Engineer: The site on LptC, a periplasmic lipopolysaccharide transport protein from Chlorobiales, is mostly strands, with greasy side chains mixed among hydroxyls and charges. How does a nanobody cover the first while satisfying the rest?

The target is: MKKTPFALLLLVFSTTFFACSSKDSRPKIQTTYIGDNAPVQETWNAEVTFSDSGRVKAILHIKHSAQYRRRNLDEREIDGGFRVDFYNRQGEFTTVLTAERAKIHPSNDMEAFENVVITSNDSTIVRTDYMKWSHNEQKISSNKFVTITKPNEVLRGYGFESDQNMKHYRIFRASGETTIEDDTK

The starting nanobody is: QVQLQESGGGLVQAGGSLRLSCAASGSTLRLNIMGWYRQAPGKEREFVAGILILGKPNYADSVKGRFTISRDNDTVYLQMNSLKPEDTAVYYCAAARAVEDWGTFEPDYWGQGTQVTVSS

The two are predicted to dock like this:
Amino acid sequence: MKKTPFALLLLVFSTTFFACSSKDSRPKIQTTYIGDNAPVQETWNAEVTFSDSGRVKAILHIKHSAQYRRRNLDEREIDGGFRVDFYNRQGEFTTVLTAERAKIHPSNDMEAFENVVITSNDSTIVRTDYMKWSHNEQKISSNKFVTITKPNEVLRGYGFESDQNMKHYRIFRASGETTIEDDTK
Amino acid sequence: QVQLQESGGGLVQAGGSLRLSCAASGSTLRLNIMGWYRQAPGKEREFVAGILILGKPNYADSVKGRFTISRDNDTVYLQMNSLKPEDTAVYYCAAARAVEDWGTFEPDYWGQGTQVTVSS
Repeated sequence: MKKTPFALLLLVFSTTFFACSSKDSRPKIQTTYIGDNAPVQETWNAEVTFSDSGRVKAILHIKHSAQYRRRNLDEREIDGGFRVDFYNRQGEFTTVLTAERAKIHPSNDMEAFENVVITSNDSTIVRTDYMKWSHNEQKISSNKFVTITKPNEVLRGYGFESDQNMKHYRIFRASGETTIEDDTK
Repeated sequence: QVQLQESGGGLVQAGGSLRLSCAASGSTLRLNIMGWYRQAPGKEREFVAGILILGKPNYADSVKGRFTISRDNDTVYLQMNSLKPEDTAVYYCAAARAVEDWGTFEPDYWGQGTQVTVSS
């Protein structure tokens, strides 16, 4: 892994330009440096693909992001809403995460904030105010209040862990409701 | 803001088919569910069908087996087959950022509606 995470993030965002940047809408990259609290780069309407060994793991869709240089760390902040599409090892589209804001760390770990909604291909919905994605472990987690809704079940708790495809998850300090069906003869 | 634009309504004979379309524009990245409601004259607006970005579609009982909802990014479609006179209504596209209930959803945004008229 390179010691220049800023360059890695730039390369990742630059690869989204093959979404036809020559028309009405394209990713915009600004490299103007204006003091310590100004972003060193900004991008609008970007798409970022995360891959491992040529296999797509996730596609991030971003309204606006800005990269900051803060205390020896480069961080990228996302606002205005975003969406992440997650894929499993078979290349199937399994999970979508949406939220208002995010932070992407040099490790490519990601934190999502405000109105986090996760939907899965088995009709499971997770809602919380905070979710972290561990890039290397391909896991998502939260230490906040979480609601999990399924067609016949609602679970609520404080704490949540799952693989990014929602195949195996845990909810902590849980309570909930289950609809009881068809046991009346 | 989000704008929803319906198309595909019209007049059709009973037993016929129509395909409705709805395109969303604006701040669409967080539209987790899109779908259709309808309102017949003198009736309350009622849920017809909904579909998440990812997941199974959901249908009102009155249309199951006859209607099919599908979604391609920010466009949602309603294929309506075996139409009956009681399907006559204004059909509204609807969308929401949050999903609270699998039976129906609470729309944040509405289209202006498209008229569907099924004659005997």

Analyst: We can compare each mutant with the template, the best design so far. Every structure and binding effect here is computed, not measured. Numbering is sequential along each chain, not an antibody scheme, and swaps are always in the binder.

Engineer: Suppose the template acquires phenylalanine in place of Leu29, serine in place of Arg30, aspartate in place of Arg97 and proline in place of Glu100. Which way does binding move?

Analyst: Sharply downward, the prediction says, with no reliable pose. In CDR1, Leu29 rests on target His61, Ile62 and Lys63, and Arg30 forms a salt bridge with target Glu100. Serine cannot replace that charge, though any of the swaps may contribute.

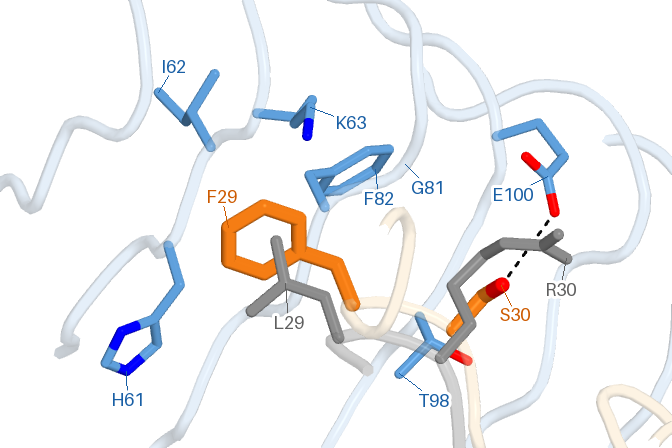
Phenylalanine in place of Leu29 and serine in place of Arg30 near target His61 and Glu100, with old side chains gray, new ones orange and target residues blue. Each close-up shows one of several predicted models, with close polar atoms joined by dashes; some don't hold up in repeat predictions, and the text doesn't count them.

Engineer: Would a mutant with tyrosine in place of Arg30, arginine in place of Asn32 and phenylalanine in place of Leu54 beat the template?

Analyst: Probably not; they are predicted about even, so the template stays. Tyr30 trades the salt bridge for a hydrogen bond. Arg32 keeps asparagine's bond to target Thr98 and adds Thr119 and the Val117 backbone. Phe54, in CDR2, covers leucine's patch around target Phe93 and Val96. But the pose shifts and binder Leu29 and Leu52 lose packing, perhaps cancelling the gains.

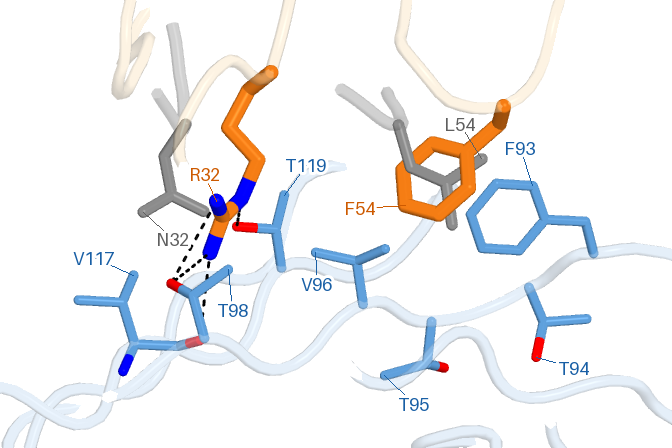
Phenylalanine in place of Leu54 and arginine in place of Asn32, by target Phe93 and Thr98.

Engineer: In which direction do phenylalanine in place of Asn32 and valine in place of Leu54 push binding?

Analyst: Far downward in the prediction, leaving the pose uncertain. Phenylalanine cannot hydrogen-bond to target Thr98, and valine may be too short for leucine's patch.

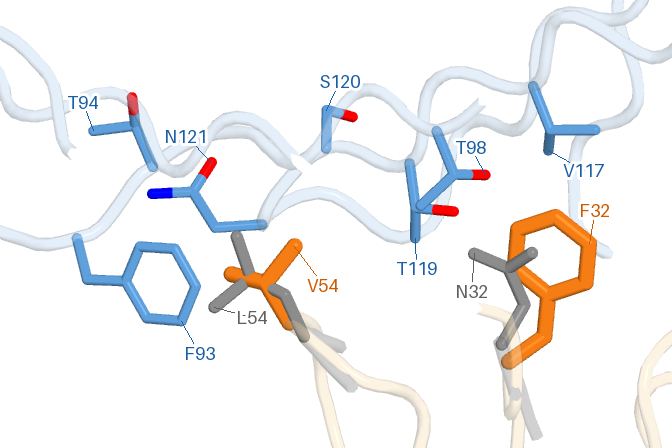
Valine in place of Leu54 and phenylalanine in place of Asn32, by target Phe93 and Thr98.

Engineer: So if I introduce glutamine in place of Asn32 and methionine in place of Ile53, does binding go down?

Analyst: No, it is predicted to rise, and this becomes the template. Glutamine's extra carbon plausibly lets its amide reach target Thr119 and the Val117 backbone as well as Thr98. Met53 keeps target Arg83 and Val96 and adds Thr98. Binder Arg97 also gains a salt bridge with target Glu100, while Leu52 leaves target Ile125. The swaps share the credit.

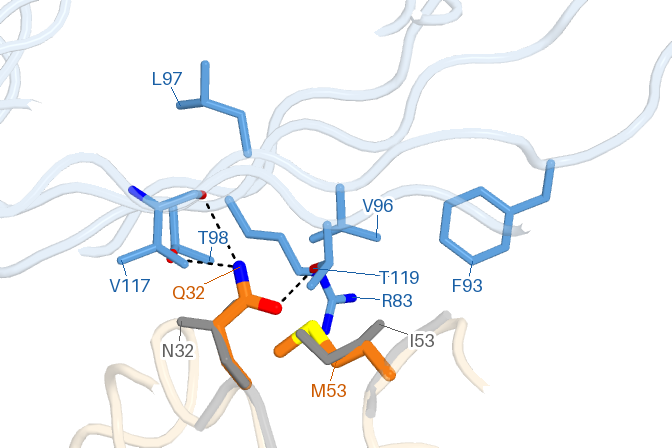
Glutamine in place of Asn32 and methionine in place of Ile53, by target Val96, Thr98 and Thr119.

Engineer: Do serine in place of Arg30, alanine in place of Gly55, tyrosine in place of Ala98 and isoleucine in place of Val99 make it stick better?

Analyst: No, predicted binding is much worse, with no dependable pose. Serine forfeits Arg30's salt bridge and probably its bonds to the backbone of target Ala99 and Asn115. In CDR3, tyrosine may crowd target Val117, which alanine only grazes.

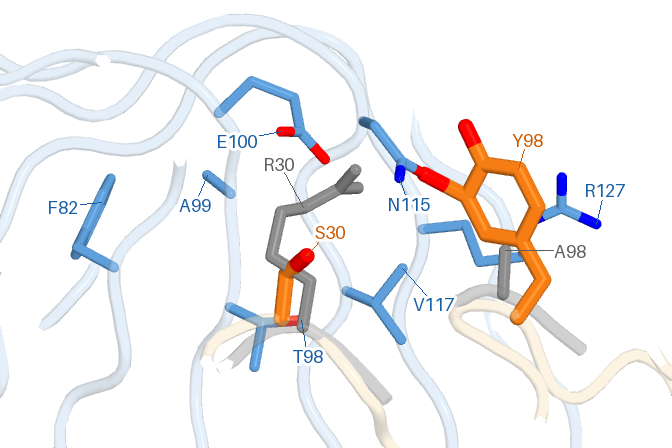
Serine in place of Arg30 and tyrosine in place of Ala98, by target Glu100 and Val117.

Engineer: If the template takes threonine in place of Arg30, tryptophan in place of Leu54 and tryptophan in place of Ala98, where does binding go?

Analyst: Steeply down, most likely, and no trustworthy pose emerges. The charge facing target Glu100 goes, and the large rings may not fit beside target Val96 and Val117.

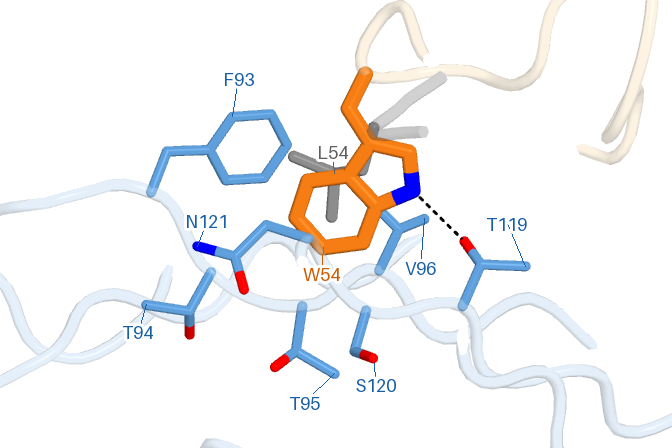
Tryptophan in place of Leu54, by target Phe93 and Val96.

Engineer: Would valine in place of Leu29, isoleucine in place of Leu54, aspartate in place of Arg97 and valine in place of Trp102 outdo the template?

Analyst: Probably not; the mutant is expected to fall far short. Val29 slips from target Ile62 and Lys63 toward Phe82, while Ile54 keeps most of its patch. Asp97 loses the salt bridge to target Glu100. Val102 gives up tryptophan's packing on target Ser123, Ile125 and Pro151 and its bond to the Ser123 backbone, plausibly a costly loss.

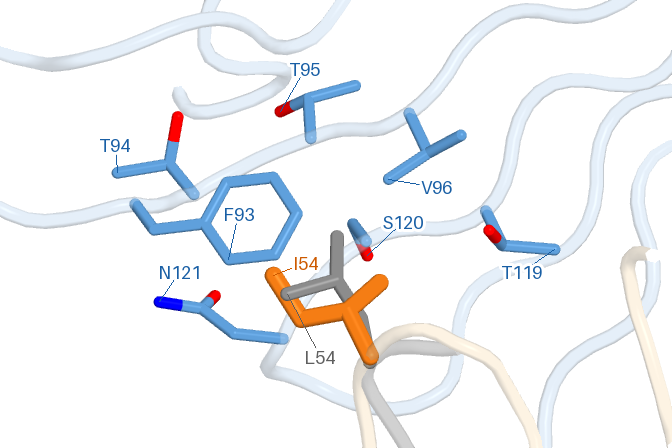
Isoleucine in place of Leu54, by target Phe93, Val96 and Thr119.

Engineer: Which way do tyrosine in place of Leu29 and leucine in place of Arg97 push binding?

Analyst: Strongly downward, as modelled. Tyr29 keeps leucine's partners and adds a hydrogen bond to target Asn45. But Leu97 cannot form the salt bridge, and binder Trp102 loses its bond to the target Ser123 backbone, so the trouble may lie in CDR3.

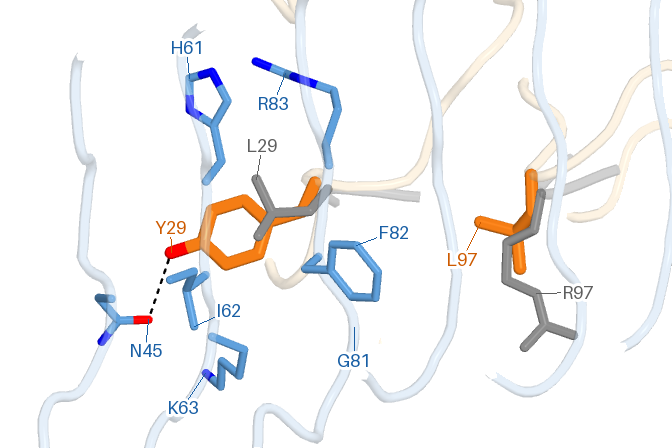
Tyrosine in place of Leu29 and leucine in place of Arg97, with target Asn45, His61 and Lys63.

Engineer: If I introduce leucine in place of Arg30, leucine in place of Gln32, asparagine in place of Met53 and serine in place of Leu54, does binding go down?

Analyst: Yes, the predicted drop is large and the pose is unresolved. The chemistry looks inverted: greasy groups replace the polar partners of target Glu100 and Thr98, while polar groups replace the packing on target Val96.

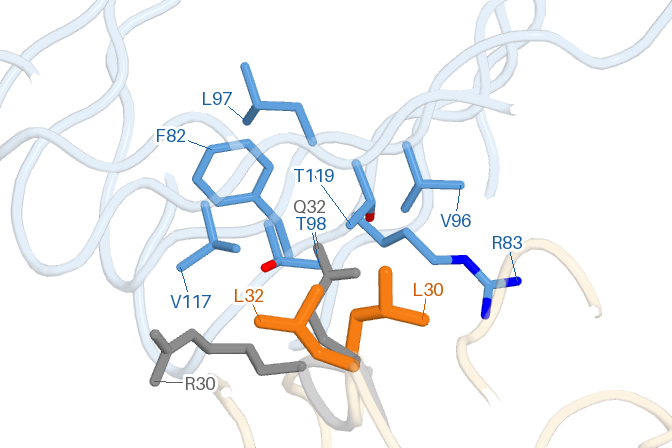
Leucine in place of both Arg30 and Gln32, overlaid on the template's pose by target Thr98 and Thr119.

Engineer: Do tyrosine in place of Leu29, threonine in place of Pro57, leucine in place of Arg97 and proline in place of Val99 improve binding?

Analyst: Yes, by prediction, making this the template. Tyr29 adds target Phe82, Leu97 trades its salt bridge for packing on target Asn115, and Pro99 touches target Thr119 as well as Ile125. Binder Gln32 gains a bond to the target Val96 backbone, though Arg30 and Leu52 shed some packing. Tyr29 and Leu97 fare badly as a pair alone, so the difference lies with Thr57, Pro99 or both. Thr57 has no lasting contact; proline may hold CDR3 in a helpful shape.

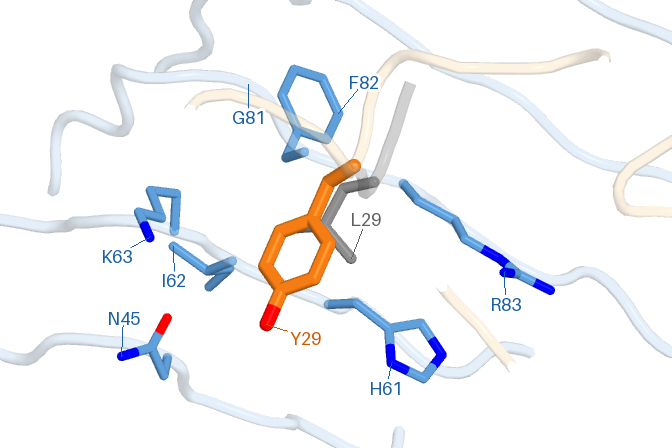
Tyrosine in place of Leu29, by target His61, Lys63 and Phe82.

Engineer: Suppose it acquires valine in place of Tyr29, lysine in place of Leu54, tyrosine in place of Leu97 and leucine in place of Asp101. How does binding move?

Analyst: Far downward, most likely, without a credible pose. Valine lacks the ring spanning target His61 to Phe82, and lysine brings charge against target Phe93 and Val96. The CDR3 swaps' share is unclear.

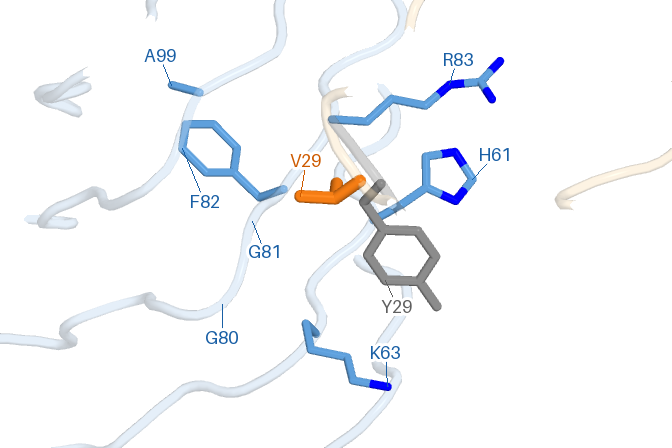
Valine in place of Tyr29, overlaid on the template's pose by target His61 and Phe82.

Engineer: Would asparagine in place of Tyr29, methionine in place of Gln32, glutamine in place of Met53 and threonine in place of Leu54 beat the template?

Analyst: Probably not; predicted binding falls far short, with no firm pose. Methionine approximates glutamine's length but lacks the amide that bonds to target Thr98 and Thr119. The other swaps make packing residues polar.

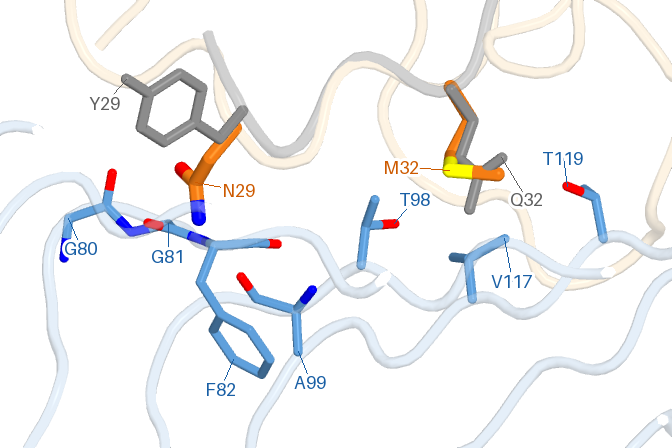
Asparagine in place of Tyr29 and methionine in place of Gln32, overlaid on the template's pose by target Phe82 and Thr98.

Engineer: In which direction do glutamine in place of Leu54 and isoleucine in place of Ala98 push binding?

Analyst: Well downward in the prediction, and the pose is doubtful. An amide may suit the target Phe93 patch poorly, and alanine already touches target Val117 and Arg127, perhaps leaving isoleucine no room.

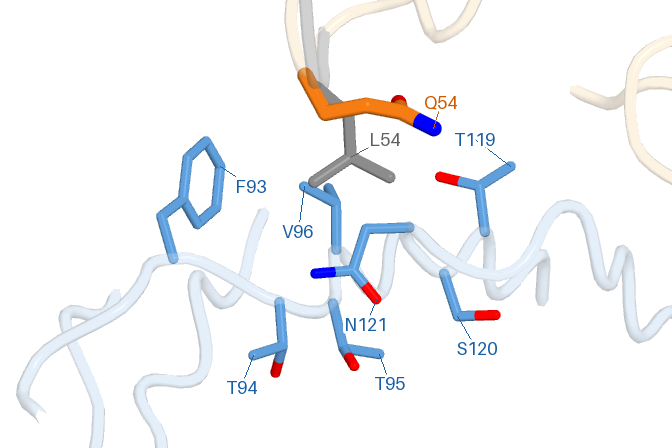
Glutamine in place of Leu54, overlaid on the template's pose by target Phe93 and Val96.

Engineer: So with isoleucine in place of Ser27, phenylalanine in place of Tyr29 and arginine in place of Glu100, does binding go down?

Analyst: Yes, it is expected to drop. Phe29 keeps target Lys63 and Phe82 and gains Gly81, but leaves His61 and Ile62, and binder Trp102 leaves target Thr119. That lost packing may be the cause, since binder positions 27 and 100 only brush the target either way.

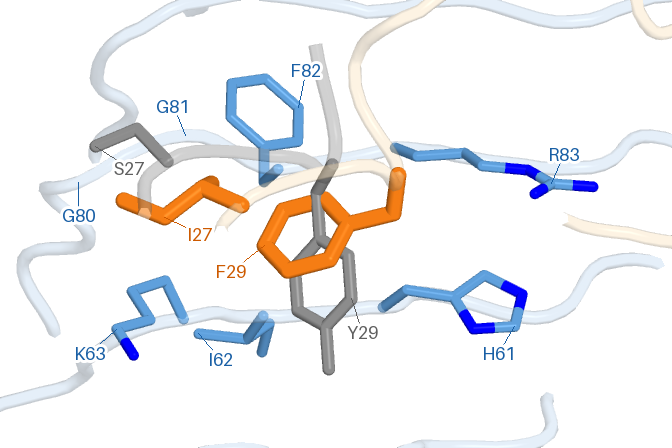
Phenylalanine in place of Tyr29 and isoleucine in place of Ser27, by target His61, Gly80 and Phe82.

Engineer: Do isoleucine in place of Met53, leucine in place of Asp101 and arginine in place of Thr104 make it stick better?

Analyst: Yes, predicted binding improves, and this becomes the template. Leu101 settles on target Pro151, a nonpolar ring that plausibly suits it better than aspartate. Ile53 keeps target Arg83 and Val96 but drops Thr98, Arg104 makes no lasting contact, and Trp102 leaves target Thr119. The contacts explain the gain only partly.

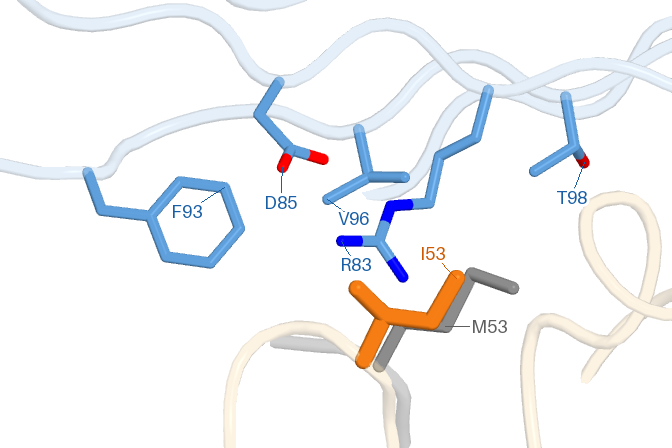
Isoleucine in place of Met53, by target Arg83, Val96 and Thr98.

Engineer: If it acquires tyrosine in place of Arg30, tryptophan in place of Gln32 and tyrosine in place of Leu54, which way does binding move?

Analyst: Sharply downward, most likely, with no convincing pose. Tyr30 and a ring at 54 are tolerated in the earlier mutant with Arg32, so suspicion falls on tryptophan disrupting the bonds to target Thr98 and Thr119, though Tyr54's hydroxyl could matter too.

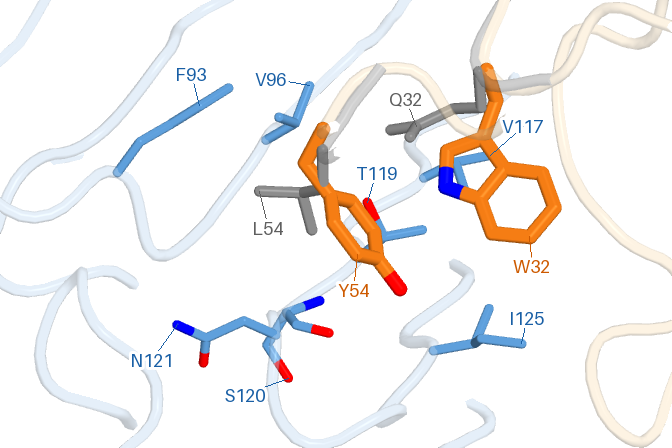
Tryptophan in place of Gln32 and tyrosine in place of Leu54, overlaid on the template's pose by target Phe93, Val117 and Thr119.

Engineer: Which design comes out best overall?

Analyst: The template carrying Tyr29, Gln32, Thr57, Leu97, Pro99, Leu101 and Arg104, with Ile53 restored. It is predicted to bind far better than the start, with a confidently modelled interface.

Its sequence is: QVQLQESGGGLVQAGGSLRLSCAASGSTYRLQIMGWYRQAPGKEREFVAGILILGKTNYADSVKGRFTISRDNDTVYLQMNSLKPEDTAVYYCAAALAPELWGRFEPDYWGQGTQVTVSS

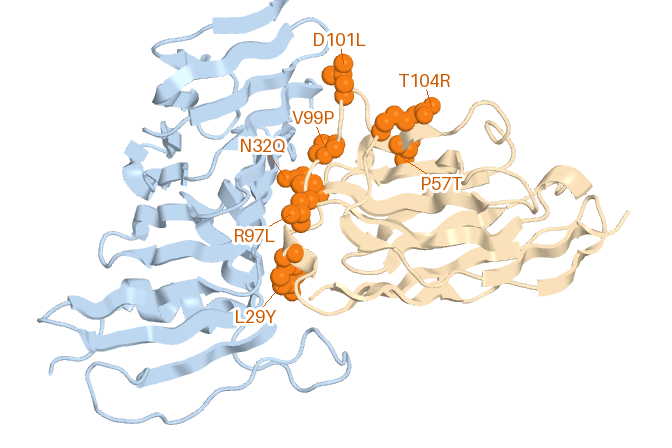
The final complex, with the target pale blue, the binder pale orange and side chains that differ from the start as orange spheres.

Engineer: What does this target want from a binder?

Analyst: The predictions favor a polar center flanked by packing. Binder Gln32 bonds to target Thr98, Thr119 and the neighboring backbone, while Arg30 pairs with target Glu100. Around them, binder Tyr29 covers target His61 to Lys63 and Phe82, and Ile53 and Leu54 cover the area around target Val96. In CDR3, small Ala98 fits against target Val117, and Pro99, Leu101 and Trp102 supply nonpolar surface toward target Ile125 and Pro151.

The predictions disfavor greasy or aromatic residues at binder position 32, short ones at 30, polar ones at 54 and bulk at 98. Because the swaps come in groups, these are tendencies, and a pair that fares badly alone can do well once other loop residues change.